# Minibinder mutants against 4-hydroxybenzoyl-CoA thioesterase

The target was 4-hydroxybenzoyl-CoA thioesterase from Gammaproteobacteria.

Target sequence: MHQHETLLTVPFHDADMMGVTWHGHYIRYMEIARCELLERIGYTYLDMYDSGYAWPVVDLKIRYSKGCTFGDRLRILITVDEVEFRFKLSYRIENADTGELLTKASTTQVAVDTKTGEMSYPSPKILVDRIEAFAAGPSAA

Starting binder: GPAALEAPDLMEAIVEAVLIVAPIRDDGIDVDISVSIDPDGKLGASVSADNDPELTPELREIVEAFVELLQEQQ

The two are predicted to dock like this:
Amino acid sequence: MHQHETLLTVPFHDADMMGVTWHGHYIRYMEIARCELLERIGYTYLDMYDSGYAWPVVDLKIRYSKGCTFGDRLRILITVDEVEFRFKLSYRIENADTGELLTKASTTQVAVDTKTGEMSYPSPKILVDRIEAFAAGPSAA
Amino acid sequence: GPAALEAPDLMEAIVEAVLIVAPIRDDGIDVDISVSIDPDGKLGASVSADNDPELTPELREIVEAFVELLQEQQ
Repeated sequence: MHQHETLLTVPFHDADMMGVTWHGHYIRYMEIARCELLERIGYTYLDMYDSGYAWPVVDLKIRYSKGCTFGDRLRILITVDEVEFRFKLSYRIENADTGELLTKASTTQVAVDTKTGEMSYPSPKILVDRIEAFAAGPSAA
Repeated sequence: GPAALEAPDLMEAIVEAVLIVAPIRDDGIDVDISVSIDPDGKLGASVSADNDPELTPELREIVEAFVELLQEQQ
């Protein structure tokens, strides 16, 4: 299973947070988790760009079920669903203390050659190889 | 890096705008948001609030306004 876990604490907003409302930054939390995954596999967004590819998100789905408030600890589990033709990720965001599921989401990214603007199909080999090495990792520590 | 506006920034703006309007509730609210961008760079989005259908038209109006705004700025 191609999975990565991120733990983070919901930061305090400047607005009055007298225990009432969460202002959703789930997409930002998902991006943090995605960046951590990419760092772990050694193919960051900077590496992608340096290799001649932009990786735009072309599809985002989110099922927002419950909110959170500042100070809550979140567990974000990323699963790599596909890499061969598109880079597809699914996300589970849970309250880390209670185990309650807050949000499920998915993103799809495609490689775009930065010089031609054309979509690369299938995915560039470097991403595929890095994800497959991560999935096969007998030492995914 | 030196990336200008990437798709995550555009889609994040749409989703965050929706979630500001959709109140957080202890009993949960199922808001489904889908955002896509086609090869020509055209944004598409859909939204529904399954357990609060009176909210769905308001959310759709917000999404449409943001898509139009972001599309023109790109």

All structures and binding effects described here were predicted by computation, and none was measured.

## The first strand and its surroundings

The first mutant combined I33→V and I37→M in the binder's first strand. I33 had formed a backbone hydrogen bond and packed with target I62, while I37 had paired with the backbone of target V58. The swaps were predicted to be neutral for affinity, so the starting design remained the parent, the best design so far. Both backbone bonds survived, as they can when side chains change, although binder E12 lost its salt bridge to target R28.

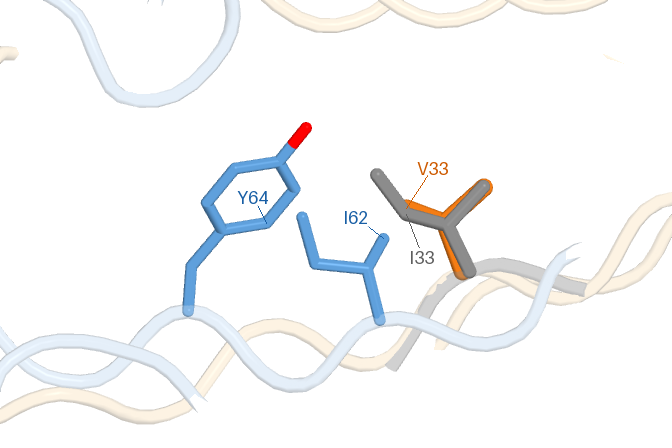
I33→V beside target I62 and Y64, with the old side chain gray, the new one orange and target residues blue. Here and below, any dashes link polar atoms that lie close in one sampled model; the text goes by what most predictions agree on, which may be fewer bonds.

D32→E lengthened a strand residue that had packed against target R63 and formed a salt bridge with it. The predicted change in binding was an increase, and this mutant became the parent. E32 kept the salt bridge without the packing, so its longer reach may have paired the charges more comfortably.

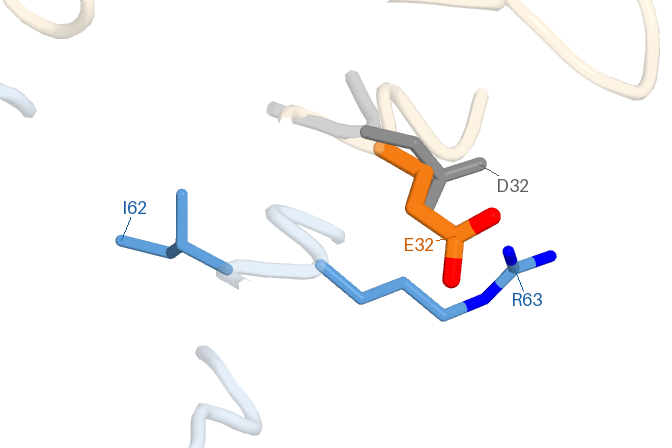
D32→E with target I62 and R63.

A7→P, in the first helix, came with D26→H in a loop. The old residues had only grazed target V57 and K66, respectively. Computed affinity held steady, and the parent stayed. P7 still brushed V57 and H26 found no lasting partner, so the interface gained little.

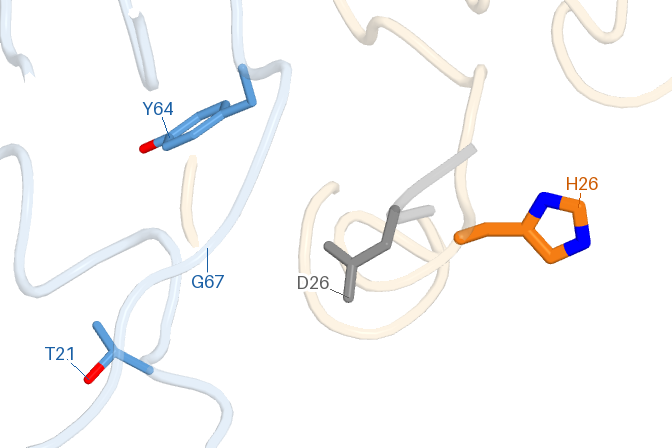
D26→H near target T21, Y64 and G67.

Next came A7→S, P23→Y and V35→D. A7 had brushed target V57, loop residue P23 had lacked a regular partner, and V35 had paired with the backbone of target L60. This mutant was predicted to bind far more weakly than the parent. It could not be placed reliably on the target. A charge beside nonpolar L60 is a plausible cause, but the swaps were not separated.

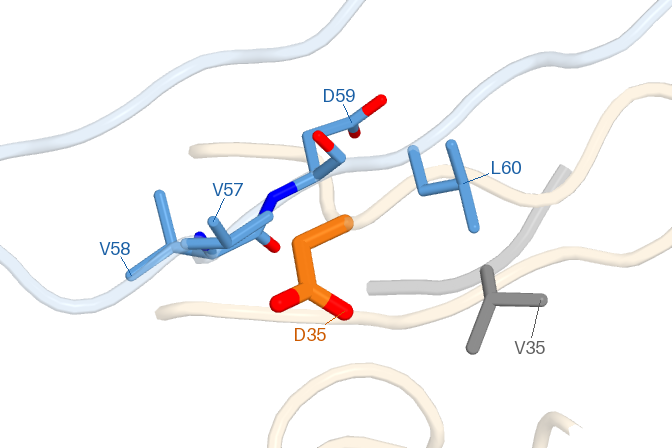
V35→D near target V57, V58, D59 and L60, with the mutant laid onto the parent's pose.

D30→P changed the loop just before the strand, where D30 had packed and formed a salt bridge with target R63 and hydrogen-bonded to target S65. The swap left predicted affinity unchanged and was not kept. Proline retained only the packing, while binder I24 gained contact with target H23. Binder E32 and D50 may have supplied enough negative charge for R63.

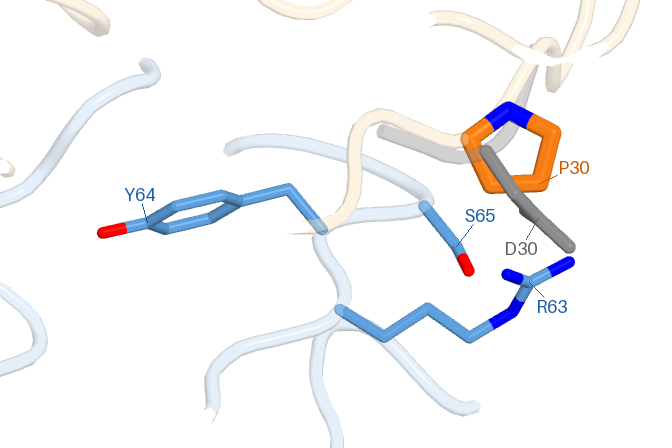
D30→P with target R63, Y64 and S65.

V35→H put a larger, polar ring on the residue paired with target L60. Modelled binding decreased. The binder shifted, with H35 bonding to the backbones of target V57 and V58. Binder V31 and I33 lost their pairing with target Y64 and I62, and E32 lost its salt bridge. Histidine probably fitted poorly beside L60, favoring a different strand alignment.

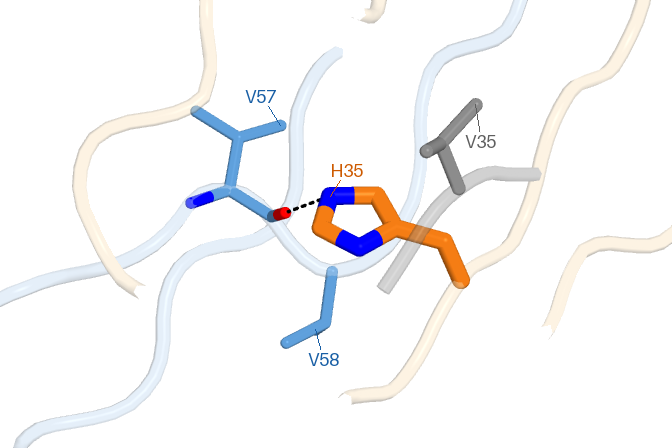
V35→H with target V57 and V58, with the old binder laid onto the new pose.

## The loop before the strand

D30→N removed the charge from the residue that had engaged target R63 and S65. Predicted affinity held steady, leaving the parent in place. N30 kept only the hydrogen bond to S65, while binder P8 and I24 gained packing on target V57 and H23. Again, this salt bridge appeared dispensable.

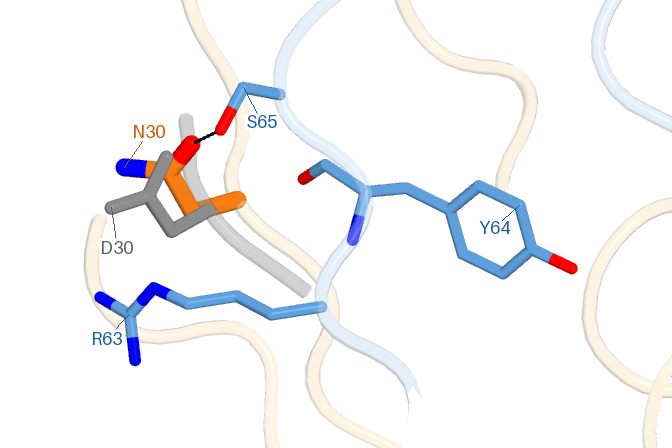
D30→N with target R63, Y64 and S65.

D30→E instead extended the acid that had reached target R63 and S65. In the prediction, this mutant bound no differently from the parent and was set aside. E30 preserved both the salt bridge and the hydrogen bond, but the extension that had helped at position 32 brought no benefit here.

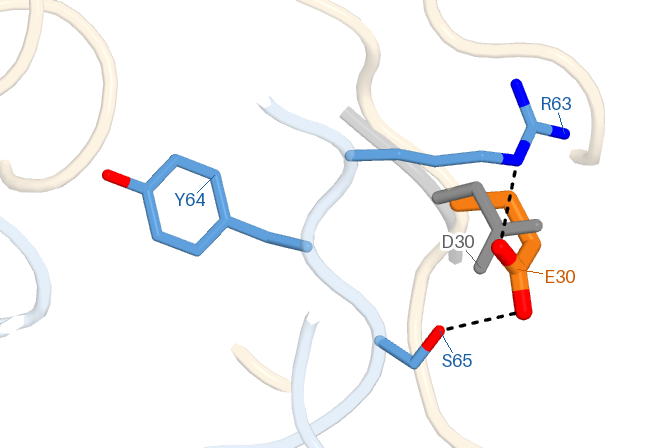
D30→E with target R63, Y64 and S65.

A22→V, P23→L and I29→H altered the loop together. A22 and P23 had made no consistent contact, and I29 had only skimmed target Y64 and S65. The swaps were neutral for computed affinity and were dropped. V22 and L23 both packed on Y64, L23 also reached target H23, and H29 remained marginal. The contacts do not explain why the added packing brought no gain.

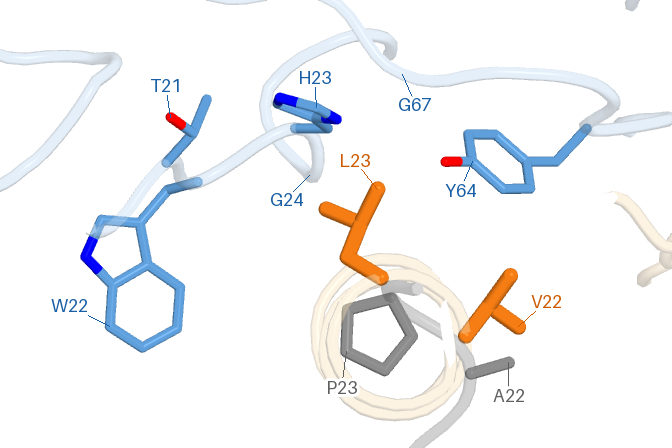
P23→L and A22→V near target T21, W22, H23, G24, Y64 and G67.

A22→S added a hydroxyl to a loop residue with no regular target partner. Binding was predicted to decrease. S22 made no lasting contact either, yet the strand slipped: binder I29 replaced V31 opposite target Y64, V31 replaced I33 opposite target I62, and E32 lost its salt bridge. Serine may have acted indirectly, by changing the loop's preferred shape.

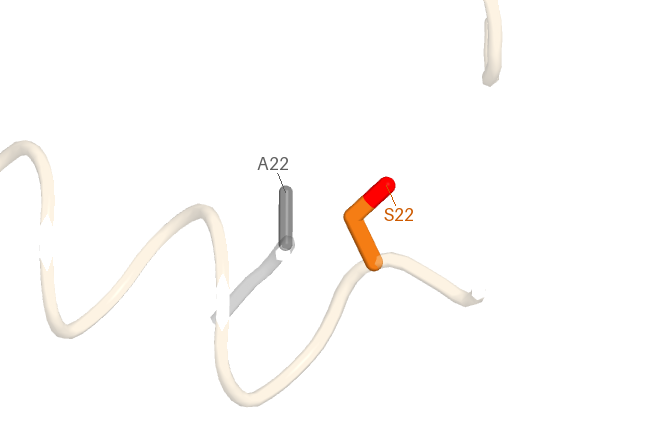
A22→S, with the old binder laid onto the new pose and no target residue close enough to draw.

## The first helix and the neighboring strand

One mutant joined A3→Y, V15→S and I33→V. Near the N-terminus, A3 had been free of steady contacts. Helix residue V15 had packed on target I27 and I62, and I33 had paired and packed with I62. Predicted affinity improved greatly, making this the new parent.

Y3 lay against target P56, V58 and V112, a nonpolar patch suited to an aromatic ring. S15 packed on target Y64 and hydrogen-bonded to it, while V33 kept its backbone bond and now packed on Y64. Binder E6 and A7 also engaged target P56 and V57, respectively. I33→V had been part of a neutral pair earlier, which points toward the other swaps, but none was tested alone.

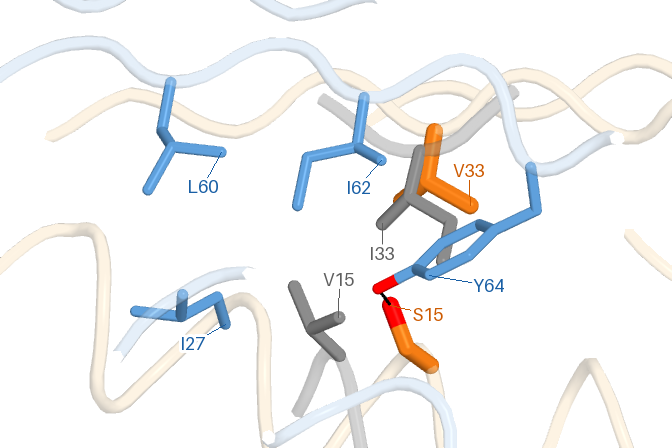
I33→V and V15→S with target I27, L60, I62 and Y64.

P8→F was paired with D30→P. In the helix, P8 had rested on target V57 and L60, while D30 had packed on target R63 and S65 and formed a salt bridge with R63. The modelled mutant bound about as well as the parent and was not adopted. F8 additionally reached target I27, E31, R34 and T107. However, P30 lacked the salt bridge, and binder E6 and A7 lost contacts, including A7's backbone bond to V57. Gains and losses may have cancelled.

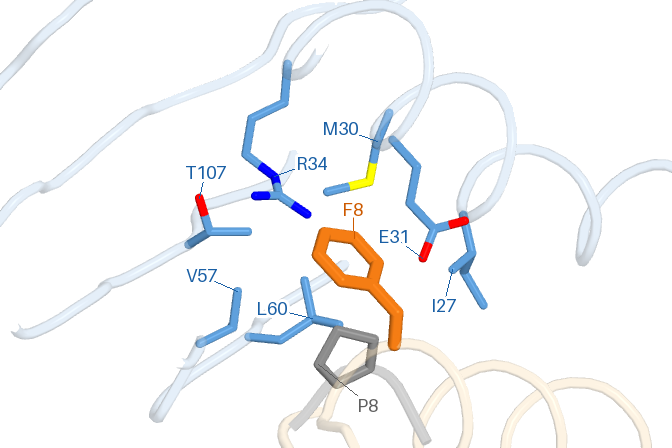
P8→F among target I27, M30, E31, R34, V57, L60 and T107.

D30→R and E32→W replaced acids that had both formed salt bridges with target R63, with E32 also packing on target K61. The swaps sharply reduced predicted affinity, and no dependable bound pose emerged. Removing both acids while adding positive charge and bulk probably suited this basic patch poorly.

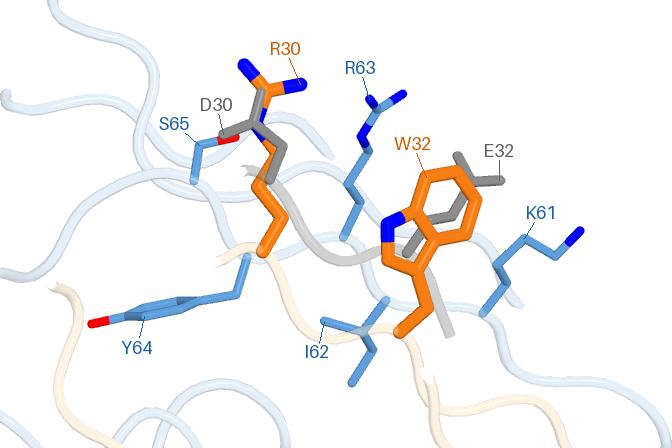
E32→W and D30→R near target K61, I62, R63, Y64 and S65.

E12→R, I37→Q and D40→N followed. Helix residue E12 had packed on target W22, I37 had paired with target V58, and loop residue D40 had lacked a steady partner. The computed change in binding was a large decrease. R12 merely brushed target I27 and E31, and N40 stayed unengaged. Q37 kept its pairing, packed on V58 and bonded to target V57's backbone, while binder A7 lost its own bond there. Glutamine may have displaced that part of the helix, though no swap can be singled out.

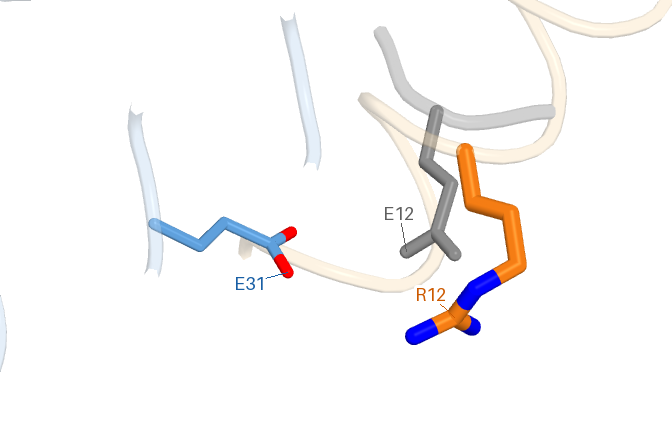
E12→R near target E31, with the old binder laid onto the new pose.

A7→L and P8→F enlarged adjacent helix residues. A7 had bonded to target V57's backbone and packed on target V57, V58 and D59, while P8 had touched V57 and L60. Predicted affinity improved, and this mutant became the parent. L7 kept the packing without the hydrogen bond, and F8 again spread across target I27, E31, R34, V57, L60 and T107. Binder E12, I24 and I29 gained packing on target I27, G67 and Y64, respectively. The larger nonpolar pair probably filled the space better, though F8 had brought no net gain alongside P30.

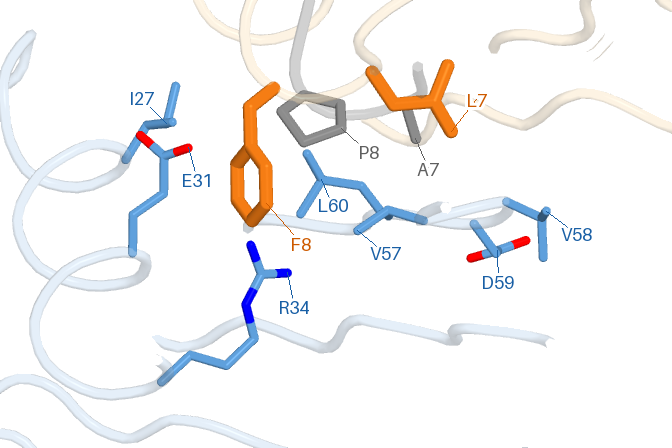
P8→F and A7→L with target I27, E31, R34, V57, V58, D59 and L60.

A13→R and E16→R added positive charge to the helix. A13 had made no lasting contact, and E16 had lightly touched target W22 and H23. The mutant was predicted to be a much weaker binder than the parent. R13 found no partner, while R16 packed on target G24 and sat close to target R28, suggesting charge repulsion. Binder I24 also lost its packing on target K66 and G67.

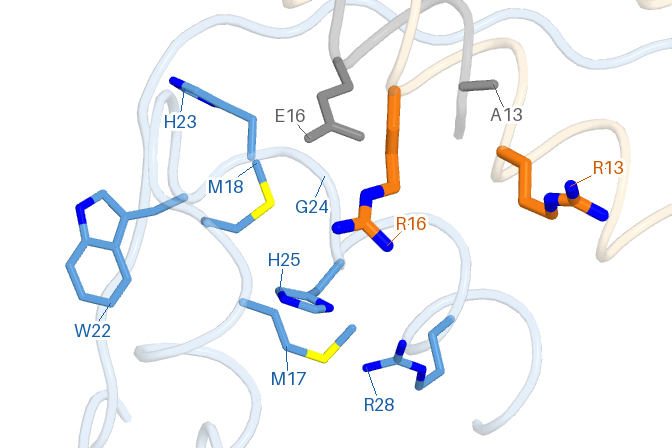
E16→R and A13→R near target M17, M18, W22, H23, G24, H25 and R28.

## The N-terminus and the helix face

P2→R changed an N-terminal residue that had no regular contact with the target. The swap reduced modelled affinity. R2 only grazed target G117, which does not explain the loss, although removing proline may have loosened the segment next to binder Y3.

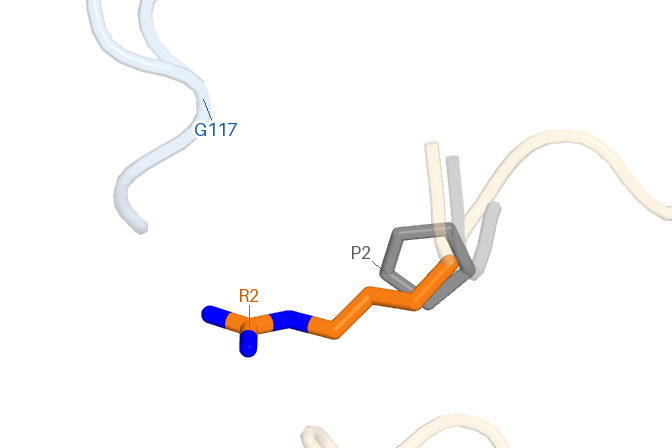
P2→R near target G117.

M11→A was combined with P39→E. Helix residue M11 had packed across target I27, L60, K61 and I62, whereas loop residue P39 had lacked a steady partner. Predicted binding decreased. A11 reached only L60 and E39 remained unengaged, suggesting that the shortened helix residue was responsible.

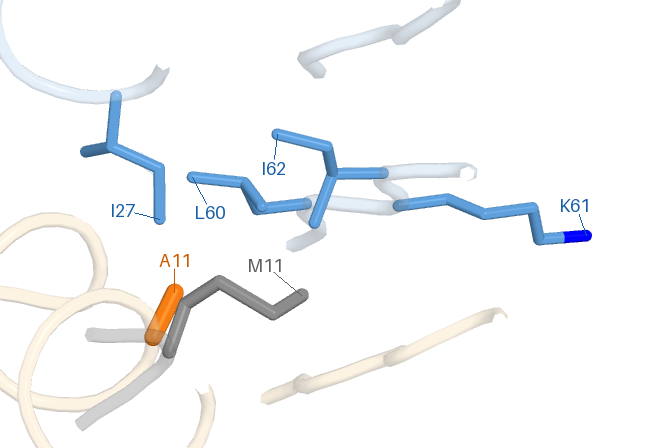
M11→A, from the double mutant, with target I27, L60, K61 and I62.

M11→A alone removed the same reach across target I27, L60, K61 and I62. Computed affinity declined again, so this swap was sufficient for a loss. Alanine touched only L60, probably leaving a nonpolar gap, and binder I29 lost its contacts with target Y64 and S65.

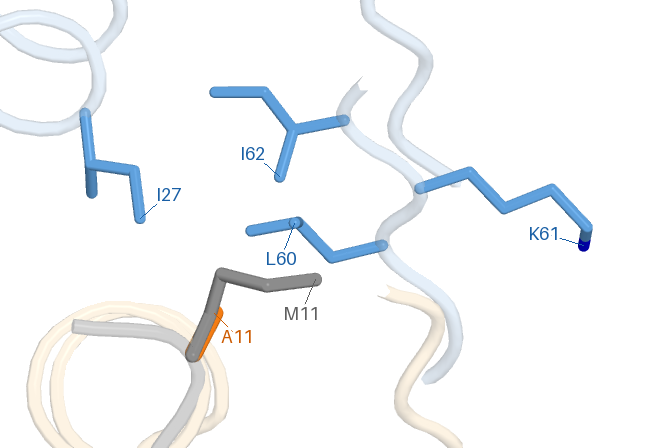
M11→A alone with target I27, L60, K61 and I62.

## What the target favors

The best design carried A3→Y, A7→L, P8→F, V15→S, D32→E and I33→V. It had a confidently modelled interface and was predicted to bind far better than the start.

Final binder: GPYALELFDLMEAISEAVLIVAPIRDDGIDVEVSVSIDPDGKLGASVSADNDPELTPELREIVEAFVELLQEQQ

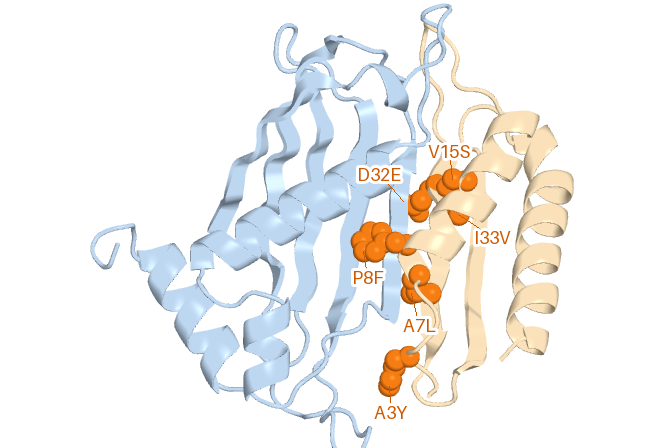
The final complex, with the target pale blue, the binder pale orange and the side chains that differ from the start as orange spheres.

The predictions favored a binder strand running along the target's, with binder V31, V33, V35 and I37 pairing with the backbones of target Y64, I62, L60 and V58. Position 35 suited a small, branched nonpolar residue, and both mutants that shifted this alignment fared worse.

Beside the strand, the favored designs covered nonpolar target surface: an aromatic at binder position 3 over P56, V58 and V112, leucine and phenylalanine at 7 and 8 around V57 and L60, and a long side chain at 11 spanning I27 to I62. A small hydroxyl at 15 could bond to target Y64. Apart from M11, these residues were tested only in combinations.

Near target R63, the predictions favored acids, with glutamate over aspartate at binder position 32, although E32 showed only packing in the final model and D30 and D50 supplied the salt bridges. Position 30 tolerated proline, asparagine and glutamate. The predictions argued against replacing both acids at 30 and 32, placing positive charge near target R28, shortening M11 or putting a polar or charged residue at 35. Even away from steady contacts, they disfavored arginine at 2 and serine at 22.